The starting design was a 122-residue nanobody (VHH) modelled against a polymerase beta nucleotidyltransferase domain-containing protein from Gammaproteobacteria. All structures and outcomes here were computed, and none has been confirmed by experiment. Numbering runs sequentially along each chain, not by an antibody scheme.

Target sequence: MKEMIPERVKTIVKVISTEFNHRFQGKANLIWFGSWIKGNAYPQSDIDLAIEYNEELNSQDLTHFRNWLDDFPTLYRIDLVDMKSASDLLKQEIKRYGQRL

Starting nanobody: QVQLQESGGGLVQAGGSLRLSCAKSGRIFSYLNVGWFRQAPGKEREFVAAINSNGDRTNYADSVKGRFTILRDKGMNTAYLQMNSLEPEDTAVYYCAASADDINENTRKAFWGQGTQVTVSS

Computed backbone of the complex, before any changes:
């Protein structure tokens, strides 16, 4: 039986994606991937997010977002992957199973 | 940097009431759980009350049960702490906290406000 995603995890992802889309508005997309999306997460599994670029982002703006994310008030570990530097295997997984936010 | 804004503190006589407010401009506060903590001089910060993002679960420290009520305003990014039957021992700086996680006496990672002073005179 497939486990449902906890409301807390859904809320965290919603809040982060809302902030991301506010800051970058169409210049990039945030993609939710990993065990939560695949349905094999443990209760404390990391939340895996990826940045898909539509255009070059200002590096300072990206640094500010990463700092905001580090301070985001949750004990879940949040991994933020840059698609530009991801391995081909990881890019394929994100493309196949990821959910654009 | 985004910060929670507390208001409503002040000086009140024992037996009186105050209502504290906690607000944050922006788009994410309504998704977060909110709580109140307090710290008297020379003491550790202590948990007072919390309410979840939906507004349907509350939790209180034993020392304030029956006297304090935590509330949220649907449609506004505001949470309240109604404090009745105030005692001199309630004198402290009160801090609002917001977190995606449950808020309780063990909470450390949260968005925090600057604090508002509550002073209860005898």
């Amino acid at each position: 039986m497939k486990e449902m995603i906890p409301e807390r995890v859904k809320t965290i992802v919603k809040v982060i994606s809302t902030e991301f889309n506010h800051r970058f508005q169409g210049k990039a997309n945030l993609i939710w991937f990993g065990s939560w999306i695949k349905g094999n997460a443990y209760p404390q599994s990391d939340i895996d997010l990826a940045i898909e670029y539509n255009e070059e982002l200002n590096s300072q703006d990206l640094t500010h977002f990463r700092n905001w994310l580090d301070d985001f008030p949750t004990l879940y570990r949040i991994d933020l992957v840059d698609m530009k530097s991801a391995s081909d295997l990881l890019k394929q997984e994100i493309k196949r199973y990821g959910q654009r936010l | 940097q985004v910060q929670l804004q507390e208001s409503g503190g002040g000086l009140v006589q024992a037996g009186g009431s105050l209502r504290l407010s906690c607000a944050k401009s922006g788009r994410i506060f309504s998704y977060l759980n909110v709580g109140w903590f307090r710290q008297a001089p020379g003491k550790e910060r202590e948990f007072v009350a919390a309410i979840n993002s939906n507004g349907d679960r509350t939790n209180y420290a034993d020392s304030v049960k029956g006297r304090f009520t935590i509330l949220r305003d649907k449609g506004m990014n505001t949470a309240y702490l109604q404090m009745n039957s105030l005692e001199p021992e309630d004198t402290a700086v009160y801090y609002c906290a917001a977190s995606a996680d449950d808020i309780n006496e063990n909470t450390r990672k949260a968005f925090w406000g600057q604090g508002t002073q509550v002073t209860v005179s005898s």

CDR1 lay along a target helix, with R27 against T18 and hydrogen-bonded to H22, I28 on V15, and Y31 on K14 and V15. CDR3 followed the target's F72–L75 loop. There, the nanobody's S99 and A100 hydrogen-bonded to the P73 backbone, D101 held T74 and L75, K109 reached D70, D71 and P73, and F111 rested on F72 and P73.

Each round mutated the best design so far, called the parent.

## Round 1: Y31F and D101E

Y31F went into CDR1 and D101E into CDR3, and the predicted outcome was a decline in binding. The variant could not be placed reliably. Y31 had leaned on the target's K14 and V15, while D101 had hydrogen-bonded to T74 and the L75 backbone. Glutamate may overreach those partners, but the loss of the tyrosine hydroxyl could also have contributed.

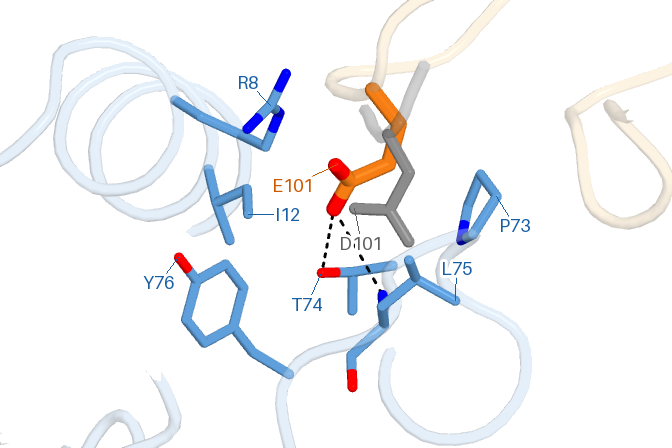
D101E near target residues T74 and L75, with the old side chain gray, the new one orange and the target's residues blue. The close-ups each come from a single predicted structure, whose polar contacts are dashed; only those that persist from model to model count as bonds in the text.

## Round 2: A100V

With A100V in CDR3, modelled binding deteriorated against the parent. Alanine had nestled against the target's I12 and F72 while pairing its backbone with P73. The valine variant found no dependable pose. Valine branches right beside the backbone, which could crowd such a close pairing.

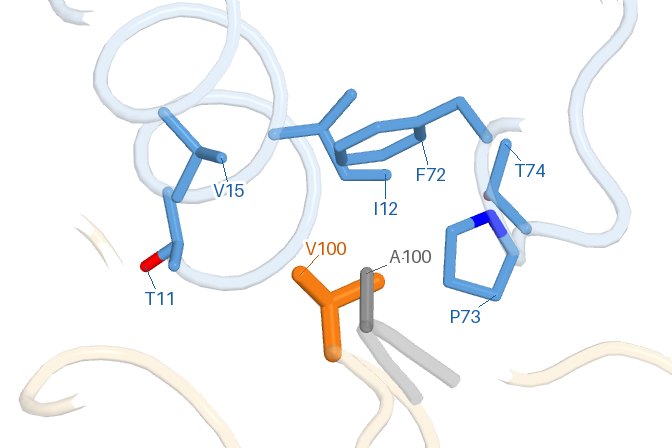
A100V among target residues I12, F72 and P73.

## Round 3: D102N

Placing D102N in the parent's CDR3 shifted predicted binding unfavorably. D102 had only grazed the target's R8, and the variant's position was uncertain. Asparagine has nearly the same shape but no charge, so attraction to the arginine may have mattered even with so little direct contact.

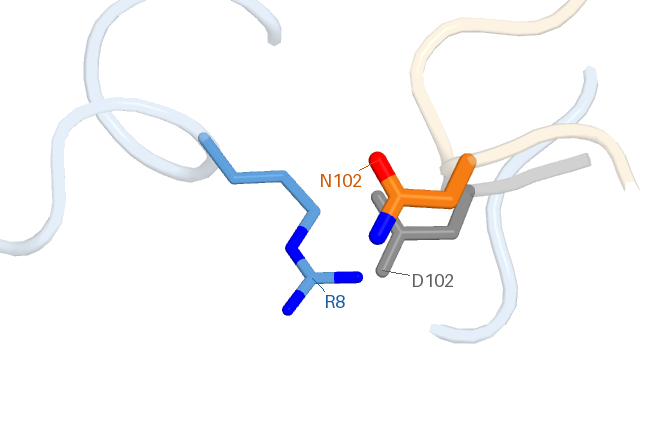
D102N beside the target's R8.

## Round 4: Y31Q and A100V

Y31Q together with A100V was expected to weaken binding. Glutamine removed the aromatic ring that had covered the target's K14 and V15, and no convincing complex emerged. Since A100V was already unfavorable alone, the round said little about Y31Q.

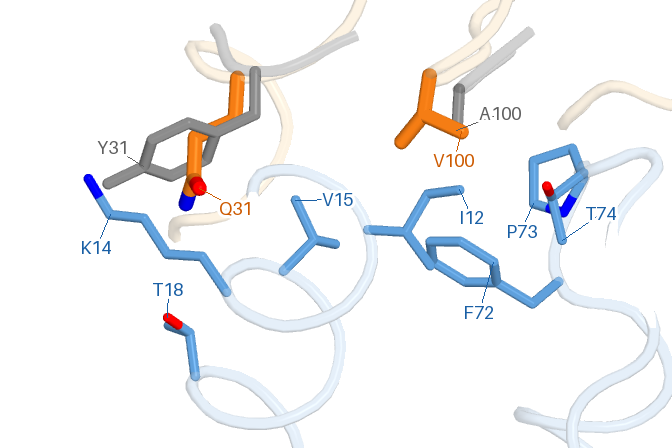
Y31Q and A100V with target residues I12, K14, V15, F72 and P73.

## Round 5: I28Y and A100V

The computed affinity of the variant carrying I28Y and A100V came out behind the parent's. Tyrosine put a large ring where CDR1's I28 had touched the target's V15. The pose was again unresolved, and valine at 100 could have accounted for that by itself.

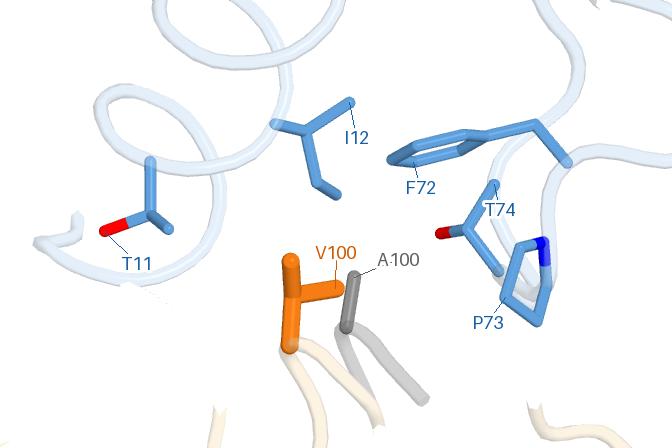
A100V next to target residues T11, I12, F72 and P73.

## Round 6: A100M

Position 100 was changed again, this time by A100M, and the predicted outcome was an improvement. Methionine kept the backbone bond to the target's P73 and the packing on I12 and F72, and extended that packing to T11 and P73. Elsewhere, the nanobody's K109 gained contact with T74 and L75, while Y31 left K14.

Methionine is flexible and unbranched, so it could probably reach more hydrophobic surface without the crowding suspected for valine. This variant became the parent.

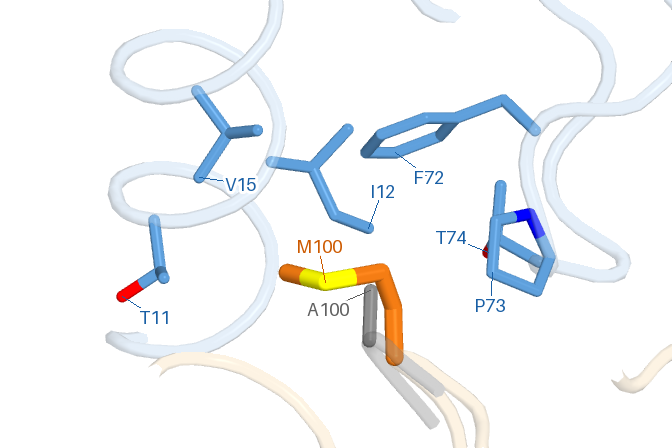
A100M against target residues T11, I12, F72 and P73.

## Round 7: R27Y and D101N

With R27Y and D101N, modelled binding deteriorated sharply. In the parent, R27 formed a salt bridge with the target's E19 and a hydrogen bond with H22, while D101 gripped T74 and the L75 backbone. Tyrosine cannot form that salt bridge, and asparagine is a weaker hydrogen-bond acceptor than aspartate. Either could explain why the variant had no settled pose.

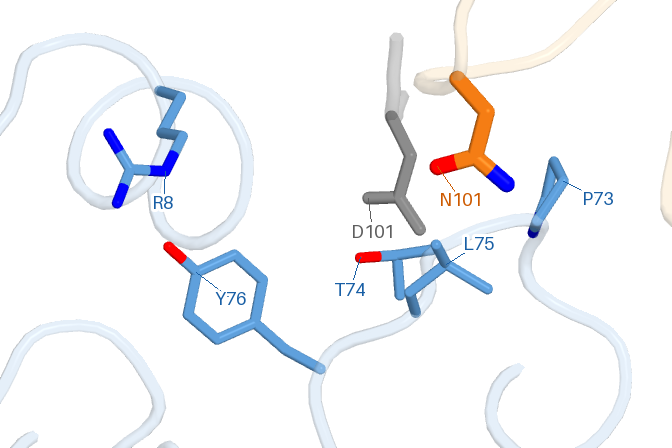
D101N beside target residues T74, L75 and Y76.

## Round 8: Y31G, S99F and D102Y

Introducing Y31G, S99F and D102Y shifted predicted binding far in the unfavorable direction. Glycine removed the side chain lying on the target's V15, phenylalanine removed the hydroxyl bonded to the P73 backbone, and tyrosine removed the charge that now formed a salt bridge with R8. The complex could not be modelled with confidence, and no single mutation could be blamed.

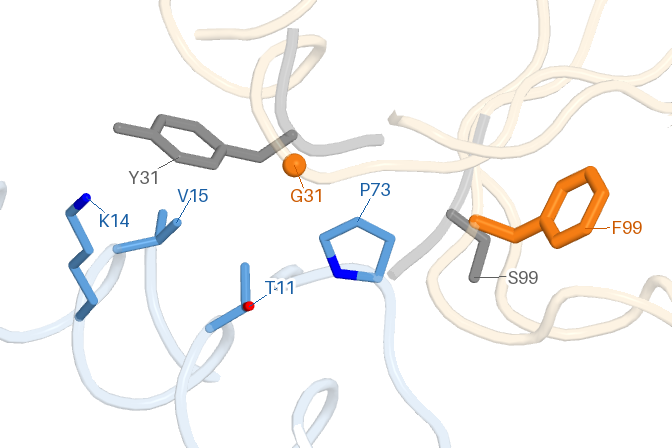
Y31G and S99F laid onto the parent's pose, near target residues K14, V15 and P73.

## Round 9: I28M

I28M in CDR1 was expected to make binding neither stronger nor weaker. Methionine kept isoleucine's contact with the target's V15 and also reached F72 and P73. The wider hydrophobic contact brought no clear gain, so the parent stayed as it was.

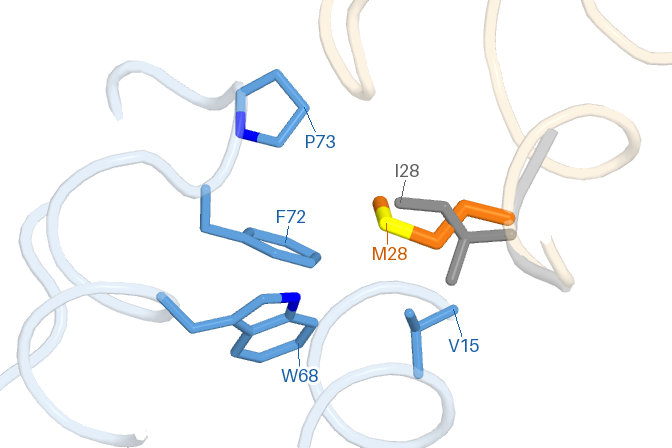
I28M near target residues V15, F72 and P73.

## Round 10: I28M and N33D

When I28M was paired with N33D, also in CDR1, computed affinity came out ahead of the parent's. M28 packed as in round 9. N33 had had no steady partner, but aspartate formed a salt bridge with the target's R8. The backbone of the nanobody's M100 also hydrogen-bonded to R8, while R27 lost its hold on E19 and H22.

Because I28M alone had been neutral, the gain pointed to N33D, at least alongside M28, probably through its attraction to the arginine. Both mutations were carried forward.

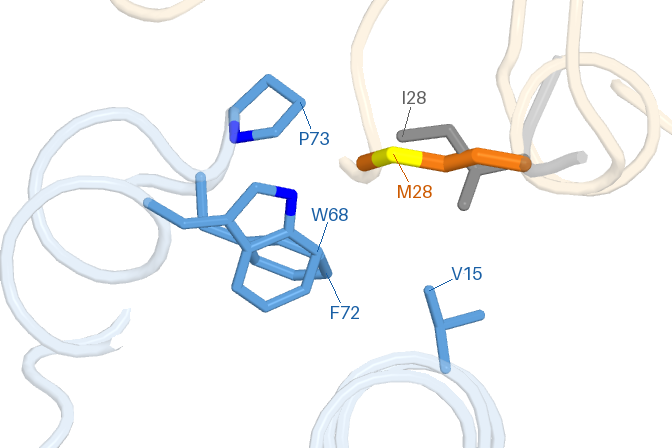
I28M with target residues V15, W68, F72 and P73.

## Round 11: R108E and K109Q

CDR3 received R108E and K109Q, and the predicted outcome was a steep decline. R108 had merely brushed the target's L75, but K109 had hydrogen-bonded to the backbone of D70 and F72 and lain along P73, T74 and L75. No reliable pose remained. Losing the lysine's reach may have hurt, as may adding negative charge near the acidic D70 and D71.

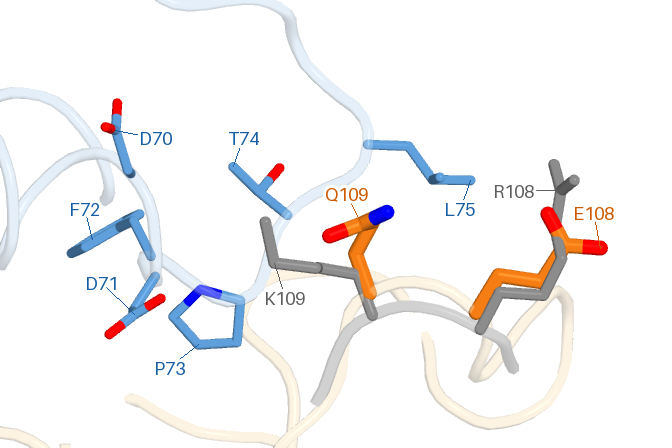
R108E and K109Q beside the target's stretch from D70 to L75.

## Round 12: M100A, N104P and F111H

With M100A, N104P and F111H, all in CDR3, modelled binding improved over the parent. Phenylalanine at 111 had only packed on the target's P73. Histidine kept that contact, packed on D71, and hydrogen-bonded to both its side chain and its backbone. Alanine at 100 retained F72 and the P73 backbone pairing but gave up R8, T11 and I12. Position 104 had no steady contact before or after.

Elsewhere, R27 regained the target's E19 and H22, while M28 lost P73, Y31 lost T11, and K109 lost its bond to D70. Histidine's polar ring offered a plausible explanation, though proline may have stiffened the loop and no mutation was tested alone. All three passed into the new parent.

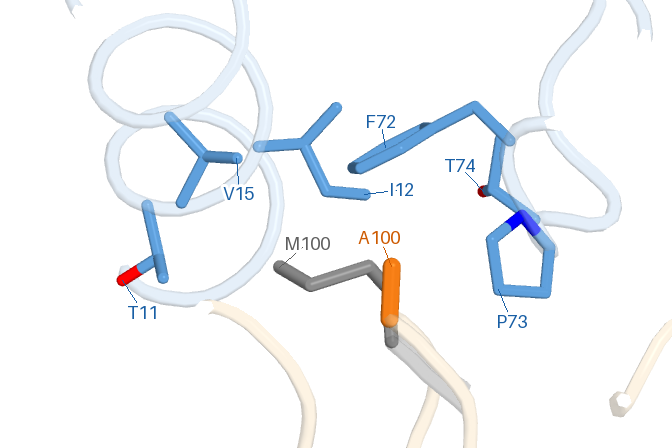
M100A near target residues T11, I12, F72 and P73.

## Round 13: A110R and H111S

Putting A110R and H111S into this parent's CDR3 shifted predicted binding heavily for the worse. A110 had been just within reach of the target's P73, while H111 had packed on D71 and P73 and hydrogen-bonded to D71. Serine is probably too short to do the same, and arginine added bulk next door. The variant's placement was uncertain.

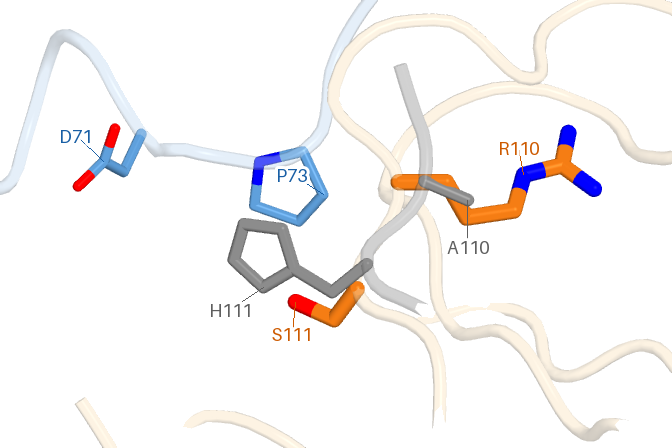
A110R and H111S by target residues D71 and P73.

## Round 14: A110R

A110R on its own was expected to make binding much weaker. Even with H111 intact, no trustworthy pose appeared, so arginine alone could have accounted for round 13. Alanine's faint contact with the target's P73 did not explain so large an effect. A long, charged side chain might have disturbed the shape of CDR3.

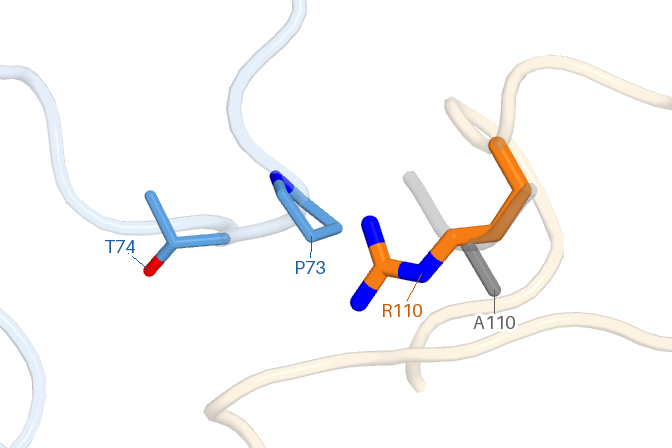
A110R near target residues P73 and T74.

## Round 15: Y31N, N106V and A110S

The computed affinity of the variant with Y31N, N106V and A110S came out far behind the parent's. By now Y31 spanned the target's V15, T18, E19 and W68 and hydrogen-bonded to E19, an area too broad for asparagine to cover. In CDR3, N106 had rested on L75 and A110 had skimmed P73. The variant had no clear pose, and the three effects could not be separated.

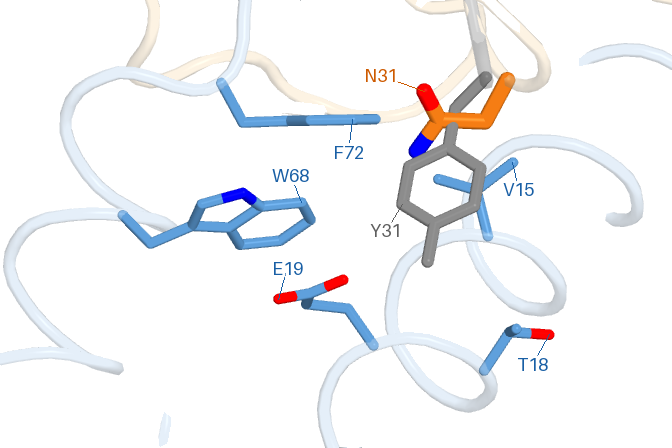
Y31N laid onto the parent's pose, among target residues V15, T18, E19 and W68.

## Round 16: M28I, S99T and H111F

M28I and H111F restored starting residues while S99T added a methyl group, and the predicted outcome was a large decline. Isoleucine packed on the target's V15, W68 and F72, where methionine had met W68, D71 and F72. Threonine kept the bond to the P73 backbone. Phenylalanine stayed on P73 but lost the hydrogen bonds and packing with D71.

The nanobody's Y31 also lost T18 and its bond to E19, although A100 gained I12 and K109 gained D70 and D71. The result fitted a role for H111 without isolating it.

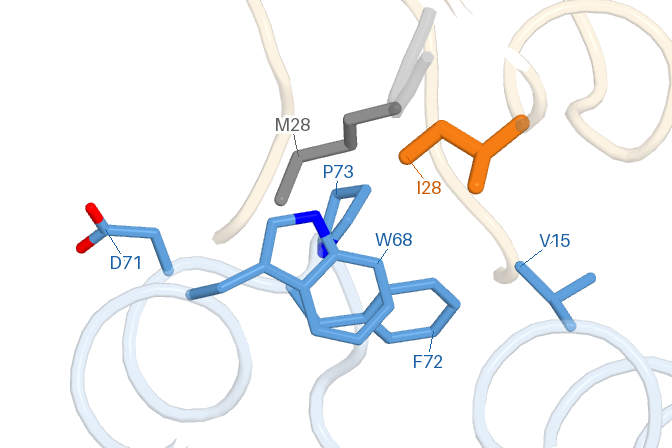
M28I among target residues V15, W68, D71 and F72.

## Round 17: M28E, S99F and D102E

With M28E, S99F and D102E, modelled binding deteriorated markedly, and the variant could not be positioned with confidence. Glutamate at 28 brought negative charge to where methionine had packed on the target's W68, F72 and acidic D71. Phenylalanine could not replace serine's bond to the P73 backbone, and the longer acid at 102 may have fitted R8 less well. Any of these could have contributed.

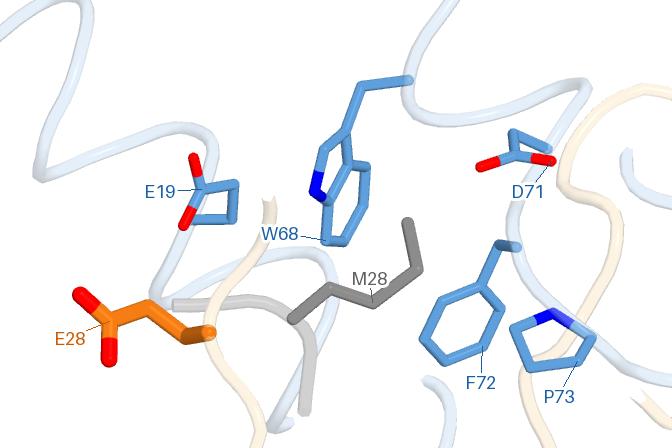
M28E laid onto the parent's pose, near target residues W68, D71 and F72.

## What the target wants from a binder

The best design was the one from round 12, which differed from the start by I28M, N33D, N104P and F111H. It had a confidently modelled interface and was predicted to bind far better than the starting nanobody.

Final nanobody: QVQLQESGGGLVQAGGSLRLSCAKSGRMFSYLDVGWFRQAPGKEREFVAAINSNGDRTNYADSVKGRFTILRDKGMNTAYLQMNSLEPEDTAVYYCAASADDIPENTRKAHWGQGTQVTVSS

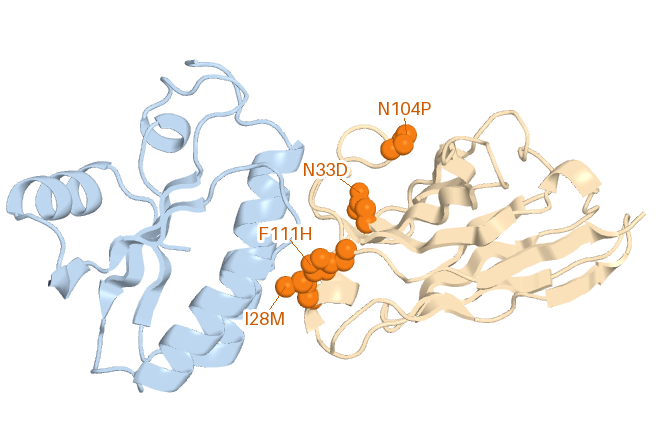
The final complex, with the target pale blue, the nanobody pale orange and the side chains that differ from the start as orange spheres.

In CDR1, the predictions favored a hydrophobic middle with charged edges. M28, Y31 and L32 together covered the target's V15, W68, F72 and P73, while R27 engaged E19 and H22 despite the nearby positive charge of R23. Acidic residues suited the target's R8. D102 paired with it in the final model, and N33D had helped when introduced, although its salt bridge was not among the final contacts.

In CDR3, they favored close hydrogen bonding along the target's D71–L75 stretch: serine at 99 and an unbranched alanine or methionine at 100 for P73, aspartate at 101 for T74 and L75, and histidine at 111 for D71. N106, R108 and K109 completed the packing around L75.

The clearest things to avoid, each predicted to weaken binding on its own, were valine at 100, asparagine in place of the acid at 102, and arginine at 110. Replacing R27, Y31, S99, D101 or K109 was also disfavored, but only in combination with other mutations, so their individual importance remained less certain.